The target is Clr5 domain-containing protein, from Ajellomycetaceae.

Target sequence: MAQAWKLWSPEEEVILLYFVSRKIRHEAVSELLQRRGYHRTSAGINYKLTTIRELHPYLSPSFRDWDPRKVDQYIDQKLDHDYVNELVNFTMEDSEVVVRHHGDEGLDQVRHRLLTGGISGTRGSGKPQELWGKEREKREEERGS

Starting binder, the first running best: MEEWVADVNGVKFNGERVEEVRVQREENGLYLLILARTKEGRMSAPPRWVRSLESAERILSRFYGVRDVRWRLRRR

The predicted pose of the binder on its target:
């Protein structure tokens, strides 16, 4: 009961928006929050994101797609930059959470989705290859695909 | 756009071995990318917005035990 109407703290909102904008599934974000001591379910996350989108539509200009650049500017206005860095620091345990919910390809999407045309240079292709890694390594043969 | 790259070999922190770090300029500032290696292969932490190369170096020092980063500037 109390958590149904309890306001999200700035810390919870920052963790939520940061990881969602990097394309991490809501179930994984729930677990990432729990690892930091914040108890929010996937359903609670869904409701909170809907509320944020209604109040700040510029953060999610495309349905279901959060703009990480605008999200990061918003986050910077809510909490001190160094404190944000503590909250969103990504550990090996965090990566295990993501892999459990996404597989290895999901973690690559986390890396490739930040910037439009940035790291991957690929939009909508869905290829599992890491473009920036190709500068040193030709192709991945073990993928078999 | 500008990119700074540094090789960081042999450093292990948070259960990851960090091999390479990059700071990329984007419209809204600088983004630190950390390329780590695990038993499953190469992995990256989600990109982190930083105010400067010095701020990126503080993150690397504090959370990854990386010191004396030698940036190479290049264009992407």
């Amino acid at each position: 009961m109390a958590q149904a109407w309890k306001l999200w703290s700035p810390e919870e909102e920052v963790i939520l928006l940061y990881f969602v904008s990097r394309k991490i599934r809501h179930e994984a974000v729930s677990e990432l929050l729990q690892r930091r001591g914040y108890h929010r379910t996937s359903a609670g996350i869904n409701y909170k994101l809907t509320t944020i989108r209604e109040l700040h539509p510029y953060l999610s200009p495309s349905f279901r797609d959060w703009d990480p650049r605008k999200v990061d500017q918003y986050i910077d206005q809510k909490l001190d930059h160094d404190y944000v860095n503590e909250l969103v620091n990504f550990t090996m345990e965090d990566s295990e959470v993501v892999v459990r919910h996404h597989g290895d390809e999901g973690l690559d999407q986390v890396r490739h989705r930040l910037l439009t045309g940035g790291i991957s240079g690929t939009r909508g292709s869905g290829k599992p290859q890491e473009l920036w890694g190709k500068e040193r390594e030709k192709r991945e043969e073990e993928r078999g695909s | 756009m500008e990119e700074w790259v540094a090789d960081v070999n042999g450093v292990k922190f948070n259960g990851e071995r960090v091999e390479e770090v990059r700071v990329q300029r984007e419209e809204n500032g600088l983004y630190l990318l950390i390329l780590a290696r695990t038993k499953e292969g190469r992995m990256s932490a989600p990109p982190r917005w930083v105010r400067s190369l010095e701020s990126a170096e503080r993150i690397l020092s504090r959370f990854y035990g990386v010191r004396d980063v030698r940036w190479r500037l290049r264009r992407r």

All the structures and binding outcomes described here are computed from predicted complexes; none has been measured in a laboratory.

After M to L at position 43 and V to M at position 50, how well does this binder bind? Both residues sit on strands of the binder. M43 only grazes the target's R111, and V50 only grazes the target's H81.

Probably far less well than before. The prediction no longer settles on a trustworthy arrangement of the two chains, so there are no new contacts to read. Both swaps keep a nonpolar side chain, and the light contacts they start from don't explain so large a drop. Nor can the loss be pinned on either mutation alone. The running best stays as it is.

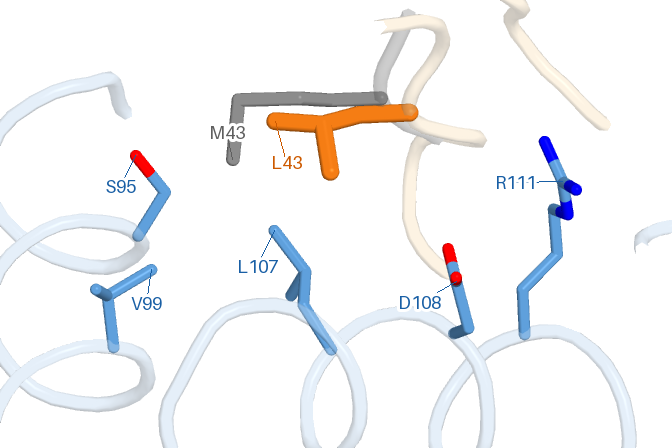
M to L at position 43, with the old side chain in gray, the new one in orange and the target's S95, V99, L107, D108 and R111 in blue. Here and below, any dashes link polar atoms that lie close in one sampled model; only those that persist from model to model count as bonds in the text.

Should L to R at position 35 together with W to Y at position 49 be avoided? L35, on a strand, has no steady contact with the target. W49, on another strand, lies against the target's D72, Q73 and D76, and its backbone hydrogen-bonds to H81.

No, predicted binding improves. Y49 now rests on the target's D72, D76 and H81, giving up Q73 and the backbone bond. R35 ends up near the target's R111, a pairing of like charges that looks unhelpful by itself. The binding pose also shifts, bringing the binder's L33 against the target's L115 and T38 against M92. Perhaps tyrosine, still aromatic but smaller and more polar, suits this acidic patch better, though the two mutations were not separated. Both carry forward in the new running best.

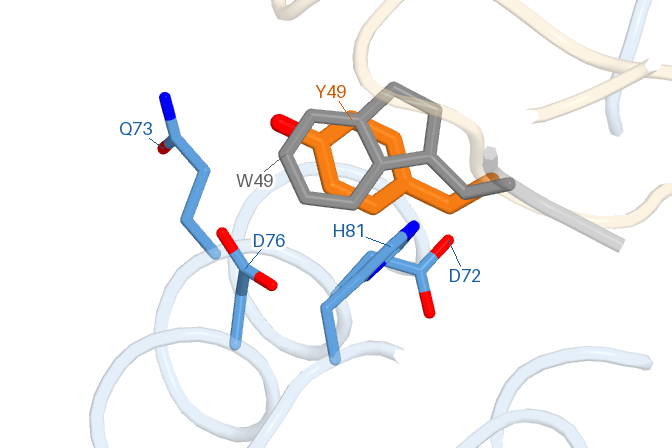
W to Y at position 49, beside the target's D72, Q73, D76 and H81.

Is the pair E to D at position 26 and R to L at position 51 expected to be affinity-enhancing or affinity-reducing? E26, on a strand, forms a salt bridge with the target's R69. R51, in a loop, forms one with the target's D76 and also touches H81.

Expected to be strongly reducing. No reliable placement of the binder emerges. Leucine has no charge to offer D76, while aspartate keeps its charge on a shorter side chain, so a weakened set of salt bridges is a plausible cause. Which mutation does more harm can't be told from this variant. Neither is kept.

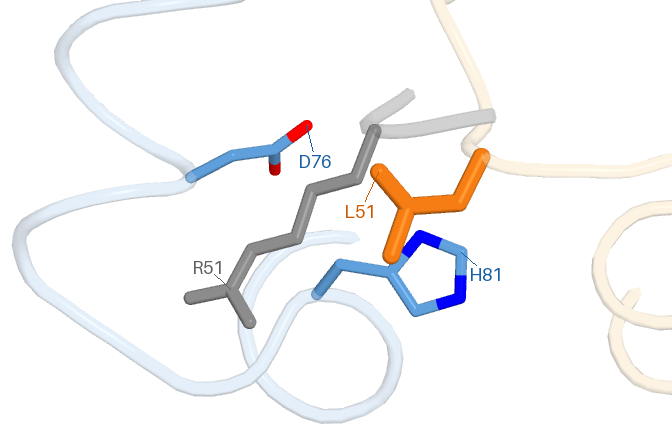
R to L at position 51, near the target's D76 and H81.

Is E to D at position 16 likely to make the binder stickier toward the target? E16 is a loop residue of the binder that rests against the target's M92.

No, likely far less sticky. The predicted complex loses its definition altogether. Aspartate has the same charge as glutamate but is shorter, so it may reach M92 less well. Still, one modest contact hardly accounts for a fall this large, and the cause remains open. The running best keeps E16.

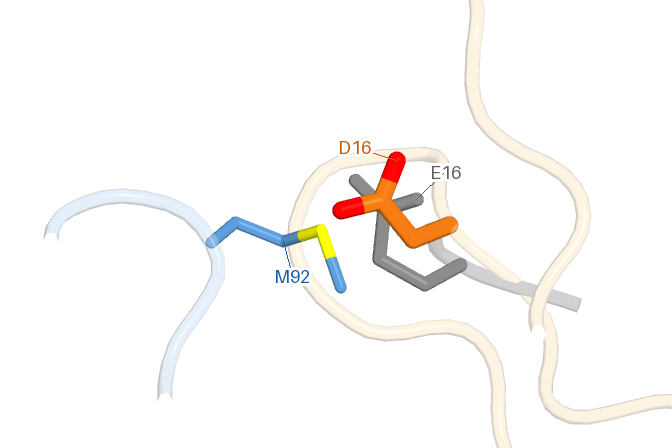
E to D at position 16, near the target's M92.

Suppose E to V at position 26 and R to S at position 48 were introduced into the binder. What would happen to its binding? E26 pairs with the target's R69 in a salt bridge. R48, on a strand, lies on the target's N89, and its side chain hydrogen-bonds both to N89 and to the backbone of N85.

It would probably weaken a great deal, with no dependable pose left. Valine can't form a salt bridge, and serine is too short to replace arginine's reach. Both losses point the same way, but the variant doesn't show how much each contributes. The running best is unchanged.

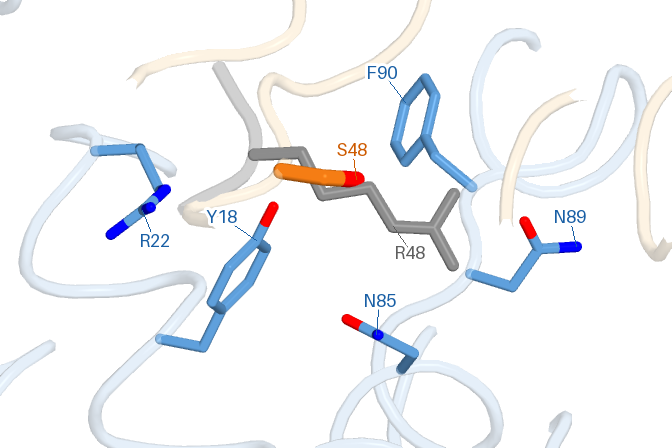
R to S at position 48, with the target's Y18, R22, N85, N89 and F90.

After R to W at position 48, made alone, how well does this binder bind? The old arginine is the one just described, bonded to the target's N85 backbone and to N89.

Probably far less well than before. Again the model finds no convincing way to dock the chains. Tryptophan is large enough to fill space, but it has no charge and can't match arginine's several hydrogen bonds, which may be what this polar spot rewards. R48 stays.

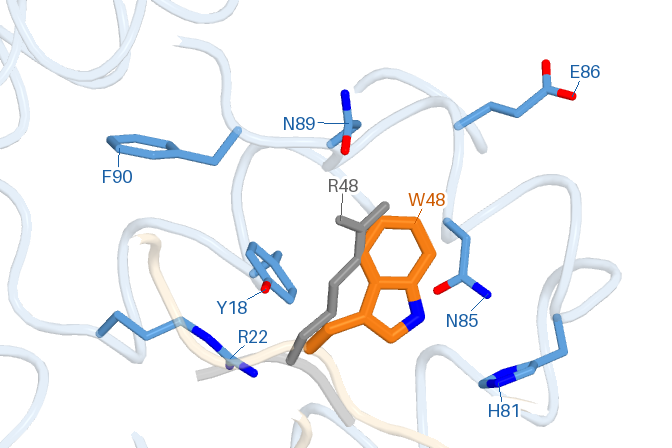
R to W at position 48, with the target's Y18, R22, H81, N85, E86, N89 and F90.

Should R to L at position 17 plus R to K at position 48 be avoided? R17, on a strand, has no steady contact with the target. R48 holds the same bonds to N85 and N89 as before, and lysine would keep its positive charge.

Yes, predicted binding drops steeply, and the interface can't be placed with any assurance. If position 48 is responsible, charge alone is not enough there: lysine offers fewer hydrogen bonds than arginine. The change at 17 may also contribute, so the question isn't settled. Both arginines remain.

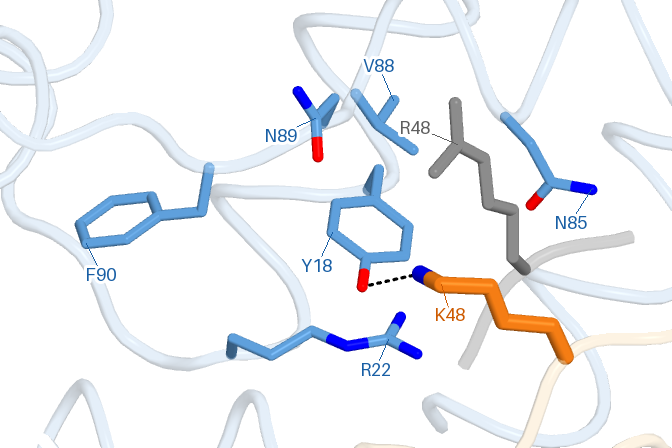
R to K at position 48, with the target's Y18, R22, N85, V88, N89 and F90.

Is the combination of N to Y at position 28 and E to D at position 40 expected to be affinity-enhancing or affinity-reducing? Both are loop residues. N28 touches the target's R69 and Q73, and its side chain hydrogen-bonds to the backbone of R69. E40 merely skims the target's G133 and K134.

Expected to be reducing, by a plain margin. Y28 still covers R69 and Q73, and its backbone gains a bond to Q73, but the asparagine's bond to R69 is gone. D40 skims K134 and E135. The pose shifts, and the binder's E27 loses its salt bridge with R69. Weaker hold on R69 is a likely reason, though the two mutations can't be told apart. Neither is adopted.

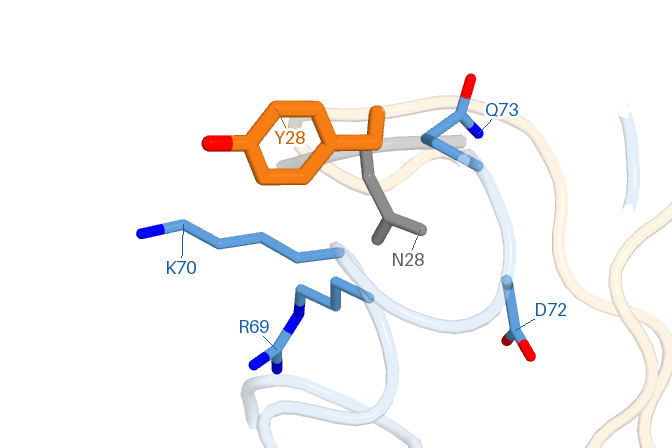
N to Y at position 28, beside the target's R69, K70, D72 and Q73.

Are S to P at position 44 and S to E at position 55 likely to make the binder stickier toward the target? S44, on a strand, lightly brushes several target residues, among them F90, L107 and R111. S55, on the binder's helix, barely reaches the target's H81.

Yes, likely stickier. E55 now lies on H81 and hydrogen-bonds to H81 and N85, although it also sits near the like-charged D82. P44 still makes only light contact, with F90 and R111. The pose shifts: E26 gains a bond to the target's S120, while E27 loses its salt bridge with R69. The longer, polar glutamate probably helps by reaching partners that serine could not, but proline's share is unknown. Both mutations join the running best.

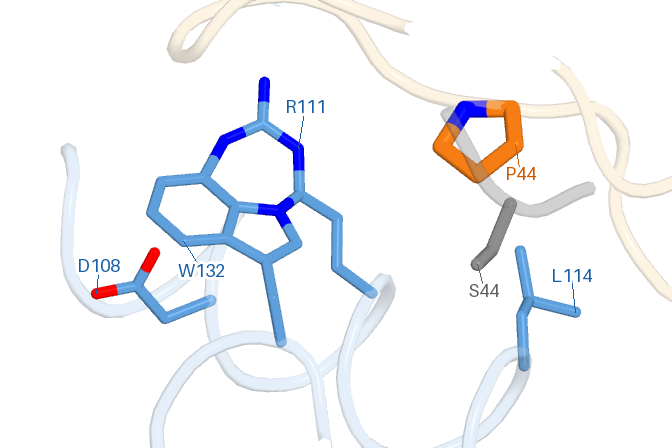
S to P at position 44, with the target's D108, R111, L114 and W132.

Suppose V to R at position 50 were introduced into the binder. What would happen to its binding? V50 sits on a strand and only just meets the target's H81.

It would probably weaken sharply. This happens even though R50 gains a hydrogen bond to the target's N85 and the binder's R48 gains a salt bridge with D76. As the pose moves, E26 loses its bond to S120 and P47 loses its contact with I119. A long, charged side chain may simply not fit where a small nonpolar one sat. New bonds don't guarantee a better predicted interface, and V50 stays.

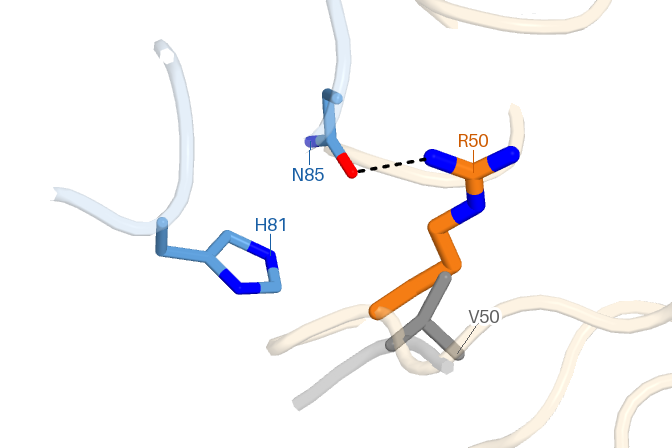
V to R at position 50, near the target's H81 and N85.

After L to S at position 33, how well does this binder bind? L33, on a strand, now makes only slight contact with the target's G118.

Probably far less well than before. S33 has an equally slight contact, with L115. The changes elsewhere are larger: E26 loses I119 and S120, and N28 loses its bond to the R69 backbone, while Y31 gains one to R22. Swapping a greasy side chain for a small polar one may unsettle this region, though the direct contacts alone don't show why. L33 is retained.

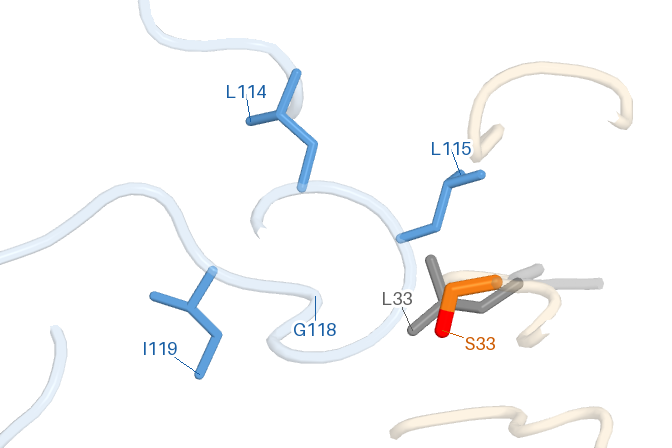
L to S at position 33, near the target's L114, L115, G118 and I119.

Should P to R at position 47 be avoided? P47, in a loop, rests on the target's L114 and I119, while its backbone hydrogen-bonds to Y18 and R22.

Yes, predicted binding falls heavily, and no believable pose remains. A long, positively charged side chain is a poor substitute for compact proline against nonpolar L114 and I119, which is a reasonable explanation. P47 stays in place.

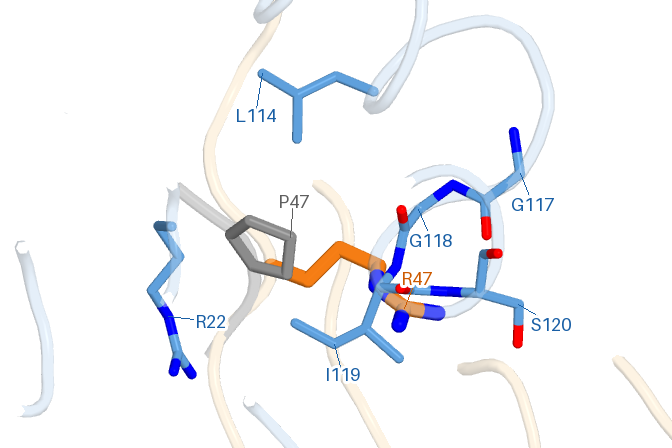
P to R at position 47, with the target's R22, L114, G117, G118, I119 and S120.

Is E to D at position 26, this time alone, expected to be affinity-enhancing or affinity-reducing? In the running best, E26 forms a salt bridge with the target's R69, hydrogen-bonds to S120 and touches I119.

Expected to be strongly reducing. D26 has no steady contact with the target, and the pose shifts so that N28 loses its bond to R69 and Y31 loses its contacts with D72 and I119. The charge is unchanged, so the shorter reach is the likely problem. E26 is kept.

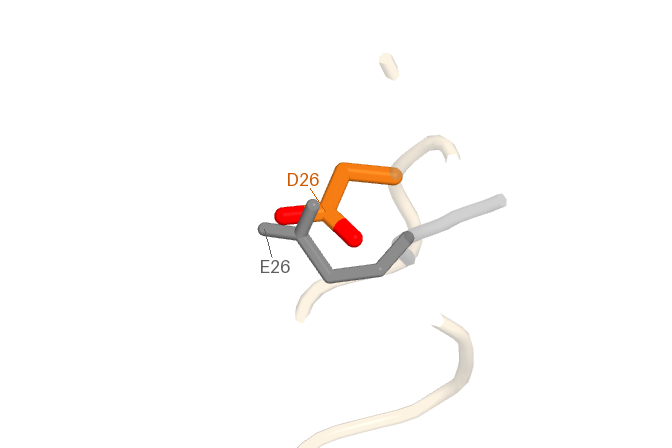
E to D at position 26, where no target residue lies close enough to be drawn.

Are F to L at position 13 and E to R at position 55 likely to make the binder stickier toward the target? F13, in a loop, has no steady contact with the target. E55 hydrogen-bonds to the target's H81 and N85 but sits near negative D82.

No, likely less sticky, by a plain margin. R55 does turn the clash with D82 into a salt bridge and still touches H81, but it gives up both hydrogen bonds. L13 touches nothing steadily. Losing those bonds may cost more than the new charge pair returns, although F13 changed too. The running best keeps F13 and E55.

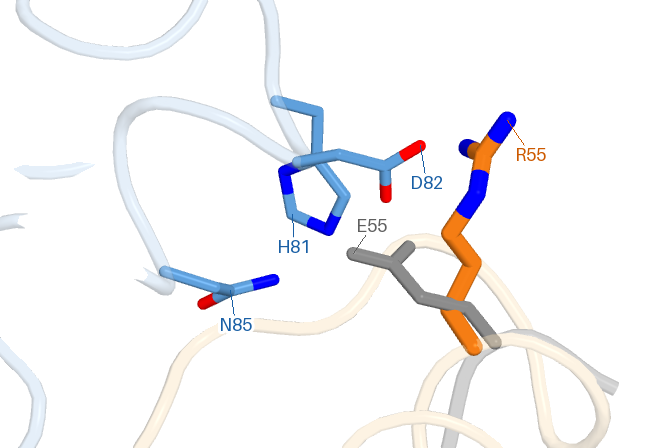
E to R at position 55, beside the target's H81, D82 and N85.

Suppose E to D at position 27 and L to S at position 33 were introduced into the binder. What would happen to its binding? E27, in a loop, only skims the target's R69, and L33 does the same with G118.

It would probably weaken greatly. Neither new residue keeps a steady contact, and Y31 loses its hydrogen bond to D72. Since L to S at position 33 is also predicted to be harmful alone, it may explain much of the drop; the effect of D27 stays unclear. Both old residues remain.

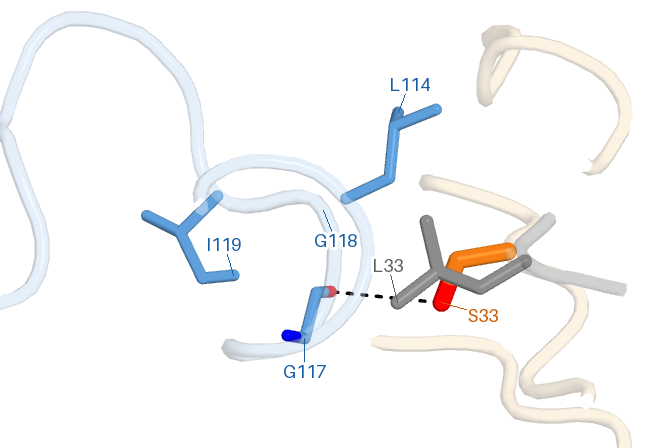
L to S at position 33, in the variant that also changes position 27, with the target's L114, G117, G118 and I119.

After L to N at position 33 and P to Y at position 47, how well does this binder bind? L33 skims G118, while P47 touches the target's L114 and I119 and makes its backbone bonds to Y18 and R22.

Probably far less well than before, with no pose worth trusting. Asparagine is polar where leucine was greasy, and tyrosine is much bulkier than proline. Either could disturb the fit, and this variant can't say which does. Neither is carried forward.

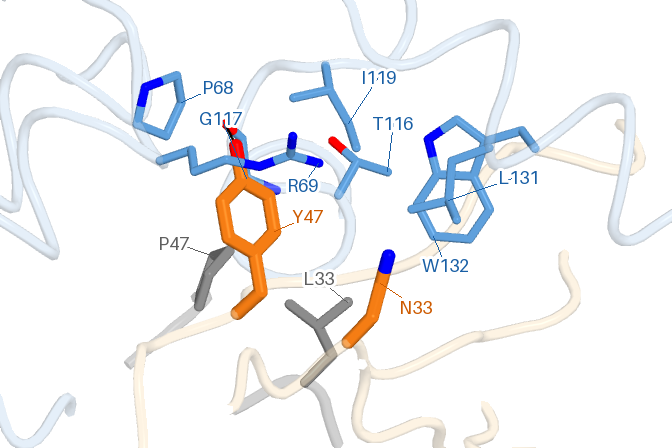
P to Y at position 47 and L to N at position 33, with the target's P68, R69, T116, G117, I119, L131 and W132.

Should E to Y at position 40 be avoided? E40 is a loop residue with no steady contact with the target in the running best.

No, predicted binding improves. Y40 lies against the target's M92 and E96 and hydrogen-bonds to E96. The pose shifts, and some contacts go: N14 with M92, M43 with F90, and E26 with S120. An aromatic ring that can cover M92, with a hydroxyl able to bond to E96, probably suits this spot better than a negative charge. Y40 enters the running best.

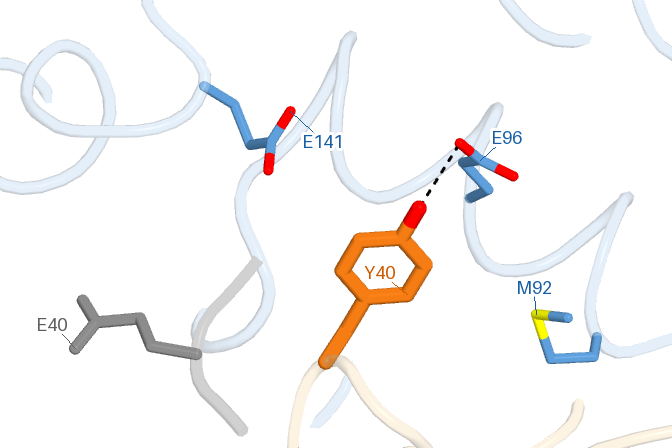
E to Y at position 40, near the target's M92, E96 and E141.

Is the pair E to T at position 27 and Y to F at position 31 expected to be affinity-enhancing or affinity-reducing? In the running best, E27 forms a salt bridge with the target's R69. Y31, on a strand, touches D72 and I119 and hydrogen-bonds to D72.

Expected to be strongly reducing, with the arrangement of the chains left uncertain. Threonine has no charge for R69, and phenylalanine lacks the hydroxyl that tyrosine can offer D72. Both losses are plausible causes, and they can't be separated here. E27 and Y31 stay.

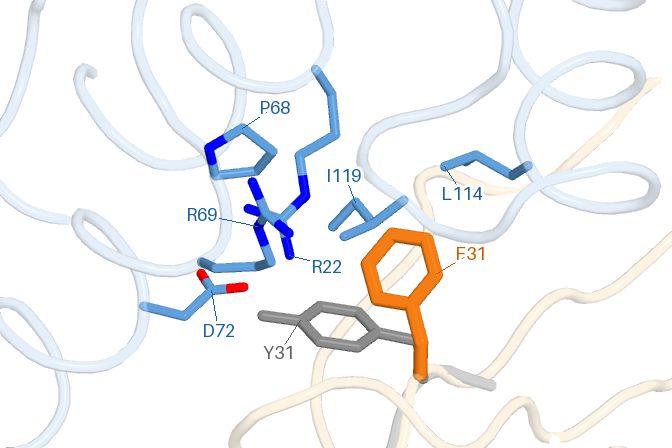
Y to F at position 31, with the target's R22, P68, R69, D72, L114 and I119.

The last running best is therefore the overall best. It carries R35, Y40, P44, Y49 and E55, and is predicted to bind far better than the starting design.

Final binder: MEEWVADVNGVKFNGERVEEVRVQREENGLYLLIRARTKYGRMPAPPRYVRSLEEAERILSRFYGVRDVRWRLRRR

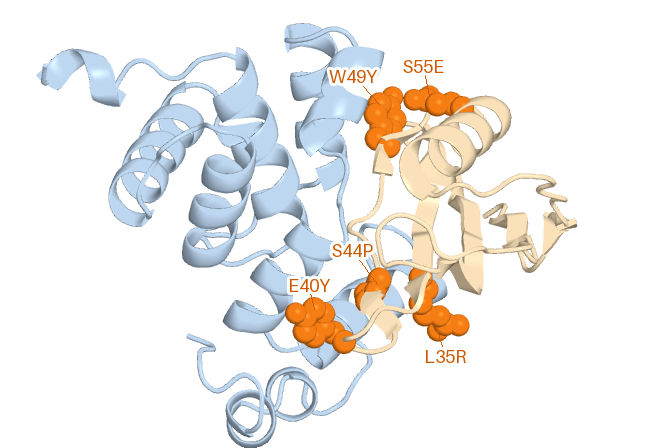
The whole final complex, with the target in pale blue, the binder in pale orange and the side chains that differ from the start as orange spheres.

What does this target want from a binder? The predictions favor a glutamate at 26, long enough to reach the target's R69; both aspartate and valine do badly there, though valine was tried only alongside another change. E27 and N28 also hold R69 in the final design, but their replacements were tested only in pairs, so their individual weight is uncertain. The same doubt applies to Y31, which meets D72.

At 48, the predictions favor arginine, which bonds to N85 and N89. Tryptophan fails there alone, and serine and lysine fail in company. Nearby, tyrosine at 49 and glutamate at 55 look suited to the polar surface around D76, H81 and N85, though each arrived with a partner. R51 pairs with D76, but its importance was never isolated.

Around M92 and E96, an aromatic side chain with a hydroxyl, Y40, is the clearest single gain. Compact proline at 47 and greasy leucine at 33 are best left alone, as are E16 and V50, even where their direct contacts look too slight to explain why.

The predictions advise against shortening charged side chains that already reach a partner, putting bulk or charge in place of P47, and judging a mutation by its new bonds alone, since R50 gains one and still fares far worse.